The target is a bacterial ribonuclease HII.

Target sequence: MEINISKKSVMAVKNQLSDLSLAEQKAWIPILRADERKGIQALAEQIERRLQKVAMEEERLAHMWQIERALQADGYCRIAGTDEAGRGPLAGPVVAAAVILPDNLFLPGLNDSKKINASKREALAARIRAAALSYAIGEVSEAEIDRLNILHAAELAMNRALAALGDFSIVLVDGTNRVDGKYRQKNVIGGDAKSASIAAASILAKVHRDALMLKLDQSYPQYGFAQHKGYGTADHYAAIRRYGPSPCHRKSFKLFQ

Starting nanobody, numbered sequentially along the chain: QVQLVESGGGSVQAGGSLRLSCAASGNDLVFAAKGWFRQGPGKEREGVASIRTFLEKAYYTDSVKGRFTISQDNAKNTIYLQMNSLKPEDTAMYFCAGSVRRISDLLAVEKYDYWGRGTQVTVSS

This is the structural model for those sequences.
Amino acid sequence: MEINISKKSVMAVKNQLSDLSLAEQKAWIPILRADERKGIQALAEQIERRLQKVAMEEERLAHMWQIERALQADGYCRIAGTDEAGRGPLAGPVVAAAVILPDNLFLPGLNDSKKINASKREALAARIRAAALSYAIGEVSEAEIDRLNILHAAELAMNRALAALGDFSIVLVDGTNRVDGKYRQKNVIGGDAKSASIAAASILAKVHRDALMLKLDQSYPQYGFAQHKGYGTADHYAAIRRYGPSPCHRKSFKLFQ
Amino acid sequence: QVQLVESGGGSVQAGGSLRLSCAASGNDLVFAAKGWFRQGPGKEREGVASIRTFLEKAYYTDSVKGRFTISQDNAKNTIYLQMNSLKPEDTAMYFCAGSVRRISDLLAVEKYDYWGRGTQVTVSS
């Protein structure tokens, strides 16, 4: 990298910088700022914005471990997280996941599963499965939802996941859901944004349920499950009116609008 | 499932240079830290150079500062160790390692969960 940029065009300097890592580009900021040309000074500003974005994401990810860190300080050594997906859909099972993560696991992009696009969600799910100390899925069928109700079905899905997870000392639970009384639990309102363990579970549950709905679309292609995942869209209600409910529809739900 | 594979080792005269590479494959994992470690004959494994992958901040043991440079190519999932001004005491098996956890002591051997098989570096006087 040539140090003297005074004879280089703005585009030539930009191209030279693009060959460098962000850390290497950071070292150039004082030189770029000292240049008289506003176009060169703007390159320094762009590098600074990228550095700030990286630092902010690092801090955000660190804050998602605050609850787990506090529990570790109180003596809890194997902390589980659990969350469910699929309470609202008219069809298909409700799914929960439970996970135990290595301490301070690095998962860039980890967030509420609803804020992450499908491609990024699947990539995060693969990373979570590869790195978790343990994880498990619990499913509760449409028939079981109809027999129980959706609240108790979601809690049953969580309990099935937790039963398959192996030993843990406490479980972080999203929202106000109750798990089996034999487990020590701590509820976290908005937990999928506040706890890495809950966020990881929410991603695993969502990815798993979406895959199940794609399989149901193969069996019942007339309802559009691949697109709406069983949620009550206008197209879904129209399909129910035209074809009637399928065996995978939740008969206890309001299926006709 | 994750494999870390070192290359670039070999024999060199004192004062010479070598560049080590470590490629990660089978990679559903994202490392928070990657590093180079070494074990000399009859010695414990020790940290040489490490990098915080997201911040791209490097750390070095004192005996290699100014002589060794760690770098990474995240697109290729590869880290490098440029070793200049090599000394006979740099003779060791060099290992690549990764941690999926955010850790505070980046040169501590026990903080790394994923290891390569190593590549031999021999510096003759």

All structures here are computer models, and the effects on binding are predicted from them rather than measured.

## Mutant 1: position 31

The first substitution, F to M at position 31 in the binder's CDR1, is predicted to be tolerated. Both side chains only graze target F106, so the aromatic ring seems to offer nothing that flexible methionine cannot. The starting design remains the parent.

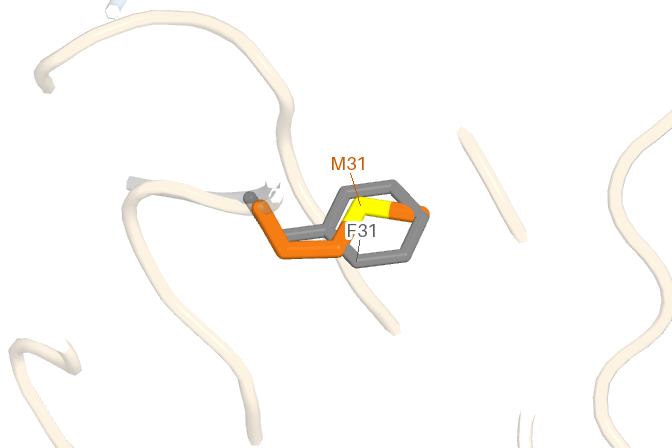
F to M at position 31, with no target residue near enough to draw; close-ups show the old side chain in gray, the new in orange and target residues in blue. The close-ups each come from a single predicted structure, whose polar contacts are dashed; the description keeps to bonds found in a majority of the models.

## Mutant 2: position 101

Changing R to N at position 101, in CDR3, brings a large predicted loss. The parent's arginine lies against target P102 and D103. The mutant cannot be placed reliably, so its contacts are unknown, but asparagine may be too short to cover the same surface.

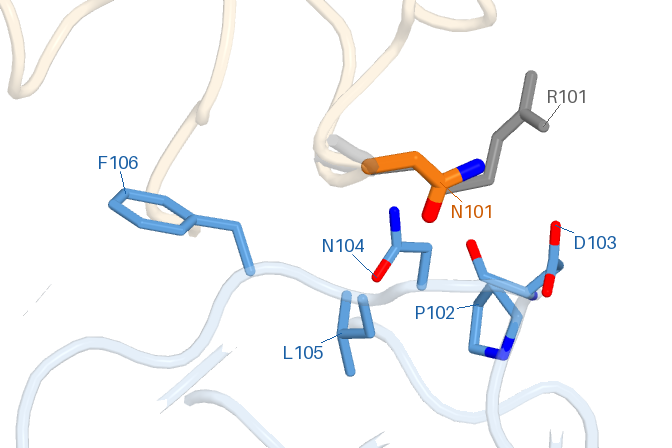
R to N at position 101, overlaid on the parent's pose, with target P102, D103, N104, L105 and F106.

## Mutant 3: position 53

With T to I at position 53, in CDR2, predicted affinity is essentially unchanged. Threonine brushes target F106, whereas isoleucine makes no consistent contact. Binder E56 also loses its hydrogen bond to target S21, suggesting that this bond matters little.

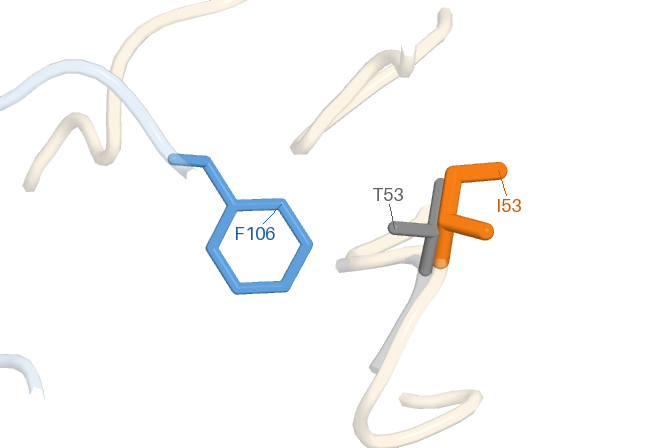
T to I at position 53, with target F106.

## Mutant 4: positions 28 and 100

Together, D to F at position 28 in CDR1 and V to L at position 100 in CDR3 are predicted to be very damaging. In the parent, D28 rests on target A126, while V100 sits against target L105 and forms a backbone-to-backbone hydrogen bond with target F106. The mutant has no dependable pose. Either larger side chain could disturb the fit, and their effects cannot be separated.

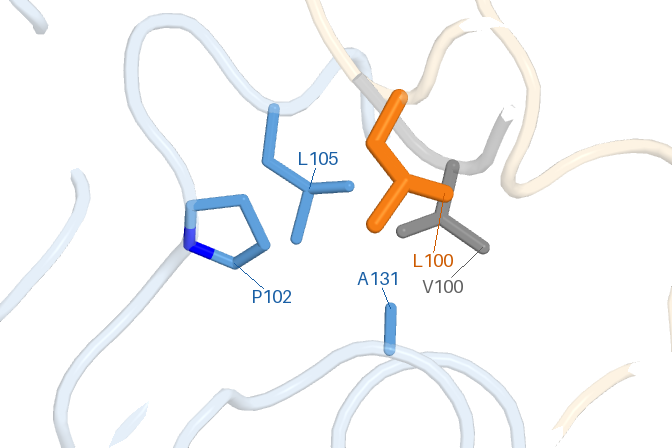
V to L at position 100, with target P102, L105 and A131.

## Mutant 5: position 100

On its own, V to H at position 100 sharply decreases predicted affinity. Valine's contacts with target L105 and F106 give way to an uncertain pose. Histidine and the earlier leucine are both larger than valine and lack its beta branch. A compact, branched residue may be what lets the two backbones pair here.

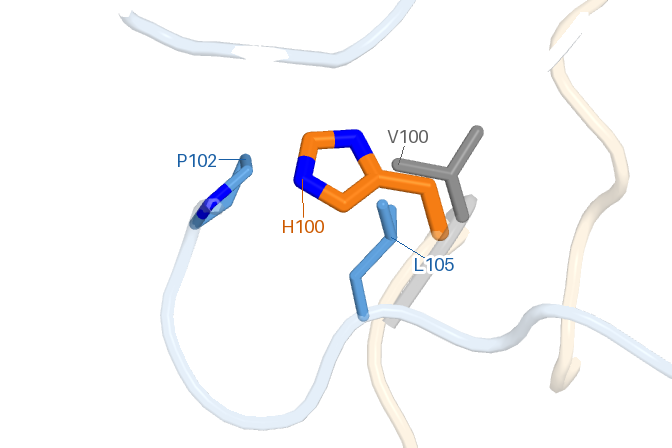
V to H at position 100, with target P102 and L105.

## Mutant 6: positions 55 and 102

Combining L to S at position 55 in CDR2 with R to M at position 102 in CDR3 yields a predicted gain. Leucine 55 skims target V54, and serine is similarly peripheral, near target A23, V54 and E58.

Binder R102 has a salt bridge to target E58, contacts with target A62, N104 and F106, and hydrogen bonds to N104. Methionine keeps only the backbone-to-backbone bond among these polar links, and nestles against target L61, N104 and F106. Elsewhere, binder R101 gains contact with target N104, and binder E56 loses its bond to target S21.

Burying a nonpolar chain may be worth more than a salt bridge that competes with water, although neither substitution can be credited alone. This mutant becomes the parent.

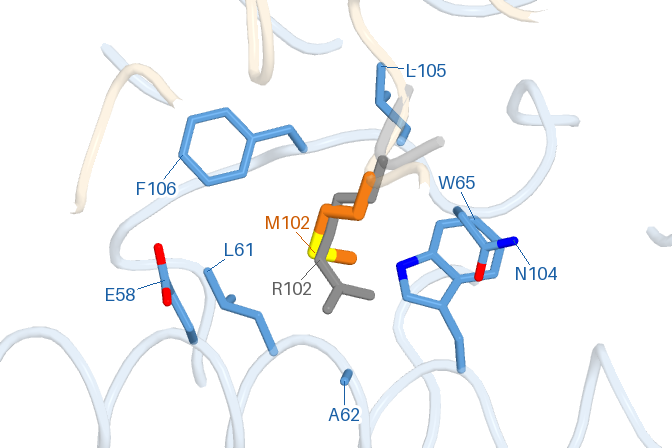
R to M at position 102, with target E58, L61, A62, W65, N104, L105 and F106.

## Mutant 7: position 55

S to T at position 55 is predicted to be neutral. Both small hydroxyl side chains lie at the fringe of target A23, V54 and E58, and the extra methyl group finds no new partner. The parent keeps serine.

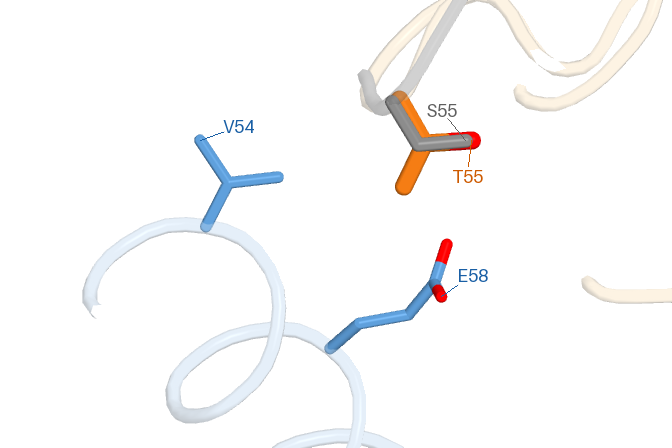
S to T at position 55, with target V54 and E58.

## Mutant 8: positions 28 and 32

A large predicted loss follows D to W at position 28 together with A to I at position 32, both in CDR1. The parent's D28 touches target A126 and its A32 lies against target F106, but the mutant's placement is unresolved. Isoleucine might crowd F106, or tryptophan might fit poorly near A126; the pair does not tell us which.

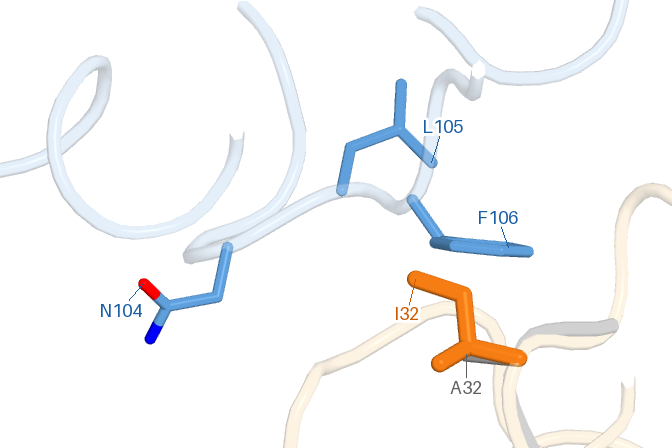
A to I at position 32, overlaid on the parent's pose, with target N104, L105 and F106.

## Mutant 9: position 101

Predicted affinity decreases steeply with R to G at position 101. Arginine spans target P102, D103 and N104, while glycine makes only faint contact along target D103 to F106. Binder V100 picks up target P102, without making up the difference. As with asparagine, losing the long side chain is a likely cause, and glycine may also loosen the loop.

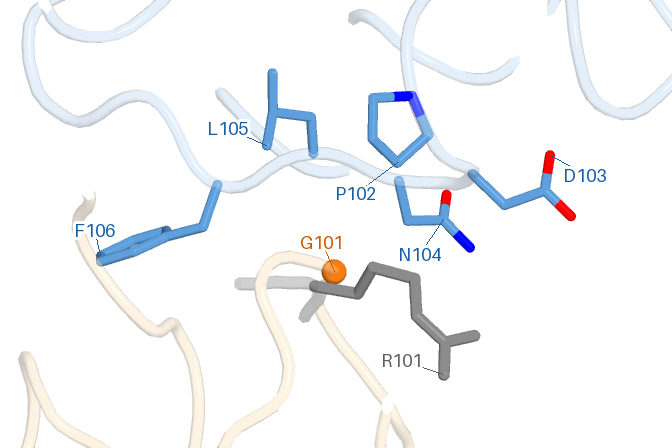
R to G at position 101, with target P102, D103, N104, L105 and F106.

## Mutant 10: position 54

F to L at position 54, in CDR2, is predicted to be advantageous. Phenylalanine contacts target V54, E57, E58 and F106, and leucine retains only E58 and F106. However, binder S55 now hydrogen-bonds to target E58 through both backbone and side chain. The smaller hydrophobic residue may let the loop settle more comfortably against the helix, so fit can outweigh breadth of contact. This mutant is the new parent.

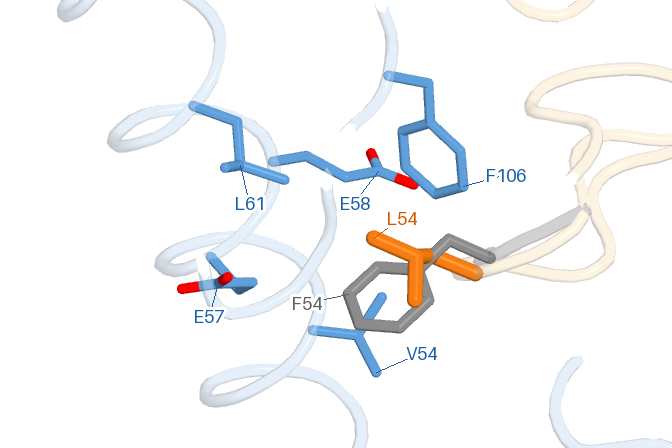
F to L at position 54, with target V54, E57, E58, L61 and F106.

## Mutant 11: position 28

Substituting D to V at position 28 makes little predicted difference. Aspartate lies against target A126 and R127, whereas valine has no stable partner. Binder L29 also loses target A130 and A131, and binder V30 loses target F106. The contacts do not explain why this costs so little, though this edge of the interface may simply contribute weakly.

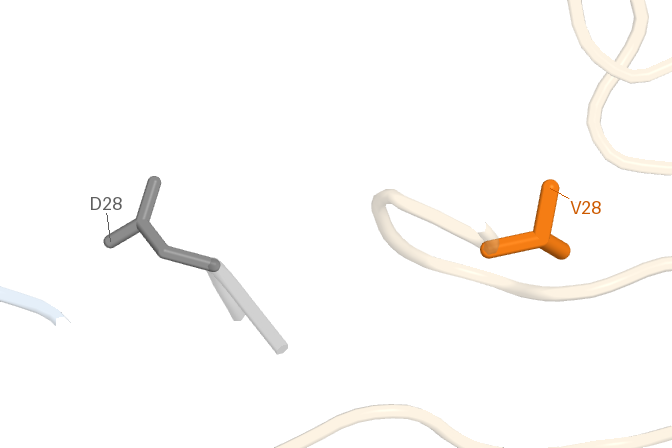
D to V at position 28, with the parent overlaid on the mutant's pose and no target residue near enough to draw.

## Mutant 12: position 101

In the current parent, R to N at position 101 is predicted to be damaging, though less severely than in the starting design. This time the contacts can be read: arginine's firm contact with target P102, D103 and N104 becomes a glancing one along P102 to F106. Binder L54 gains target E57, but the result again suggests that position 101 needs reach, and perhaps positive charge near acidic D103.

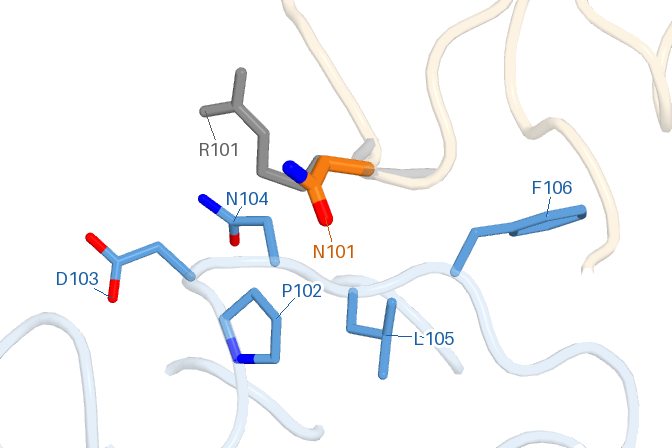
R to N at position 101, with target P102, D103, N104, L105 and F106.

## Mutant 13: position 57

The charge reversal K to E at position 57, in CDR2, leaves predicted affinity about level. Lysine has no persistent target contact, and glutamate just reaches target A23. Binder S55 loses its hydrogen bonds to target E58 at no clear cost, which cautions against crediting those bonds for the gain in mutant 10.

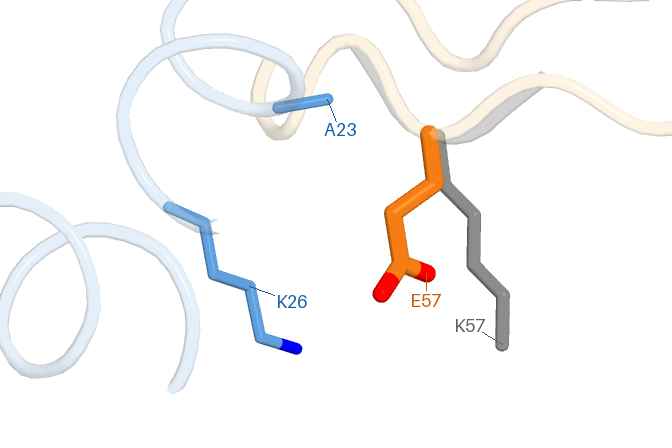
K to E at position 57, with target A23 and K26.

## Mutant 14: position 52

R to S at position 52, also in CDR2, produces neither a predicted gain nor a loss. Arginine makes no lasting contact, and serine lightly touches target E58. Binder T53 settles against target F106 while the bonds from binder S55 to target E58 disappear. This loop seems to have several comparable arrangements, and the parent is retained.

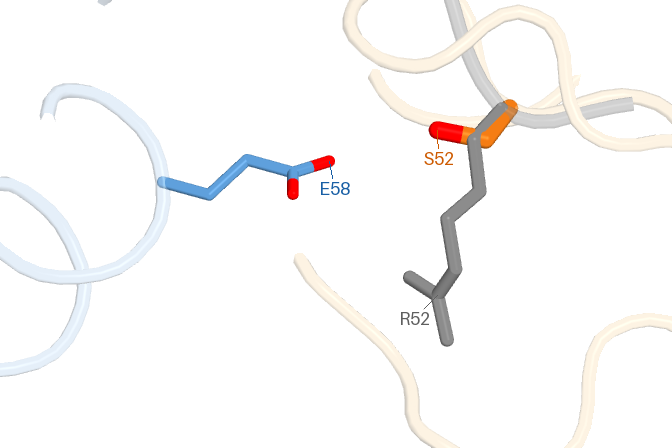
R to S at position 52, with target E58.

## Mutant 15: positions 27 and 28

N to Y at position 27 and D to A at position 28, both in CDR1, are predicted to be tolerated together. Neither residue at 27 engages the target consistently. Aspartate's contact with target A126 and R127 shrinks to a slight touch on R127, and binder R101 loses target P102. As with valine, the negative charge at 28 appears dispensable.

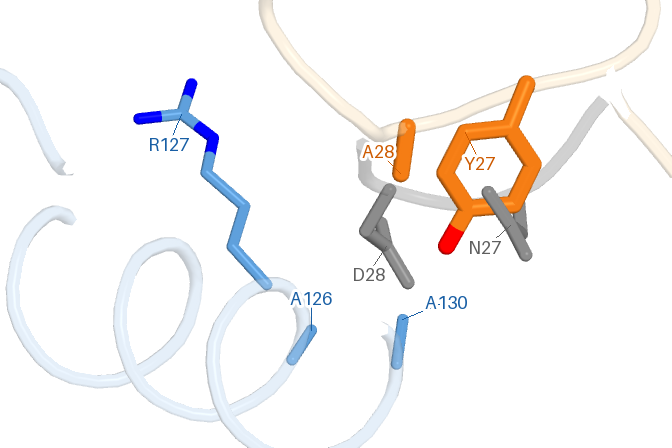
D to A at position 28 and N to Y at position 27, with target A126, R127 and A130.

## Mutant 16: positions 27 and 31

Pairing N to W at position 27 with F to V at position 31 results in a predicted loss. Position 27 still has no regular partner, and valine, like phenylalanine, only brushes target F106.

The differences lie elsewhere. Binder L29 loses target A130, binder S55 loses its backbone bond to target E58, and binder E56 loses a bond to the backbone of target L22. Meanwhile E56 gains target A23, and binder M102 gains target W65. An altered CDR1 shape may shift the whole pose, but neither substitution can be singled out.

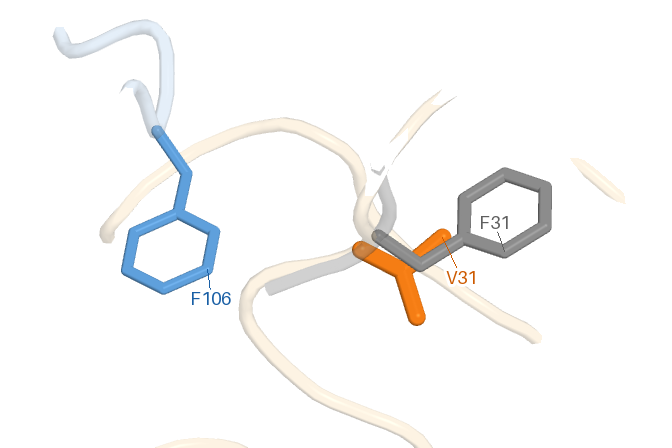
F to V at position 31, with target F106.

## What the target wants

The best design is mutant 10, which carries F to L at position 54, L to S at position 55 and R to M at position 102. Its modelled interface is confident, and its predicted affinity is much higher than that of the starting design.

Final sequence: QVQLVESGGGSVQAGGSLRLSCAASGNDLVFAAKGWFRQGPGKEREGVASIRTLSEKAYYTDSVKGRFTISQDNAKNTIYLQMNSLKPEDTAMYFCAGSVRMISDLLAVEKYDYWGRGTQVTVSS

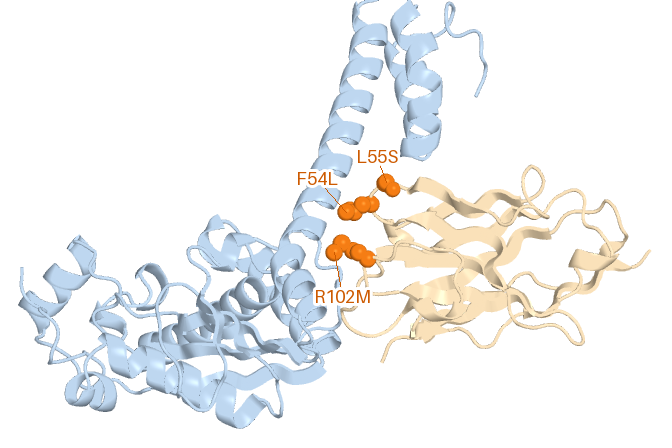
The final complex, with the target in pale blue, the binder in pale orange and the side chains that differ from the start as orange spheres.

The predictions favor a binder built around the target loop from P102 to F106, with binder positions 100 and 102 pairing backbones with target F106 and N104. They favor compact valine at 100 against target L105, and long arginine at 101 across target P102 to N104. At 102 they favor flexible, nonpolar methionine near target L61 and F106, although it was tested only alongside serine at 55.

Target F106 is also surrounded by binder V30, A32 and L54, with leucine preferred to phenylalanine at 54. A small hydroxyl residue at 55 suits the edge near target E58, though its hydrogen bonds appear optional. Binder positions 52, 53 and 57 accept the substitutions tried, as do 31 with methionine and 28 with valine or alanine.

The predictions argue most clearly against shortening residue 101 or placing histidine at 100. Leucine at 100, isoleucine at 32, valine at 31, tryptophan at 27 and aromatic residues at 28 also call for caution, but each appears only in a damaging pair, so its own effect is uncertain.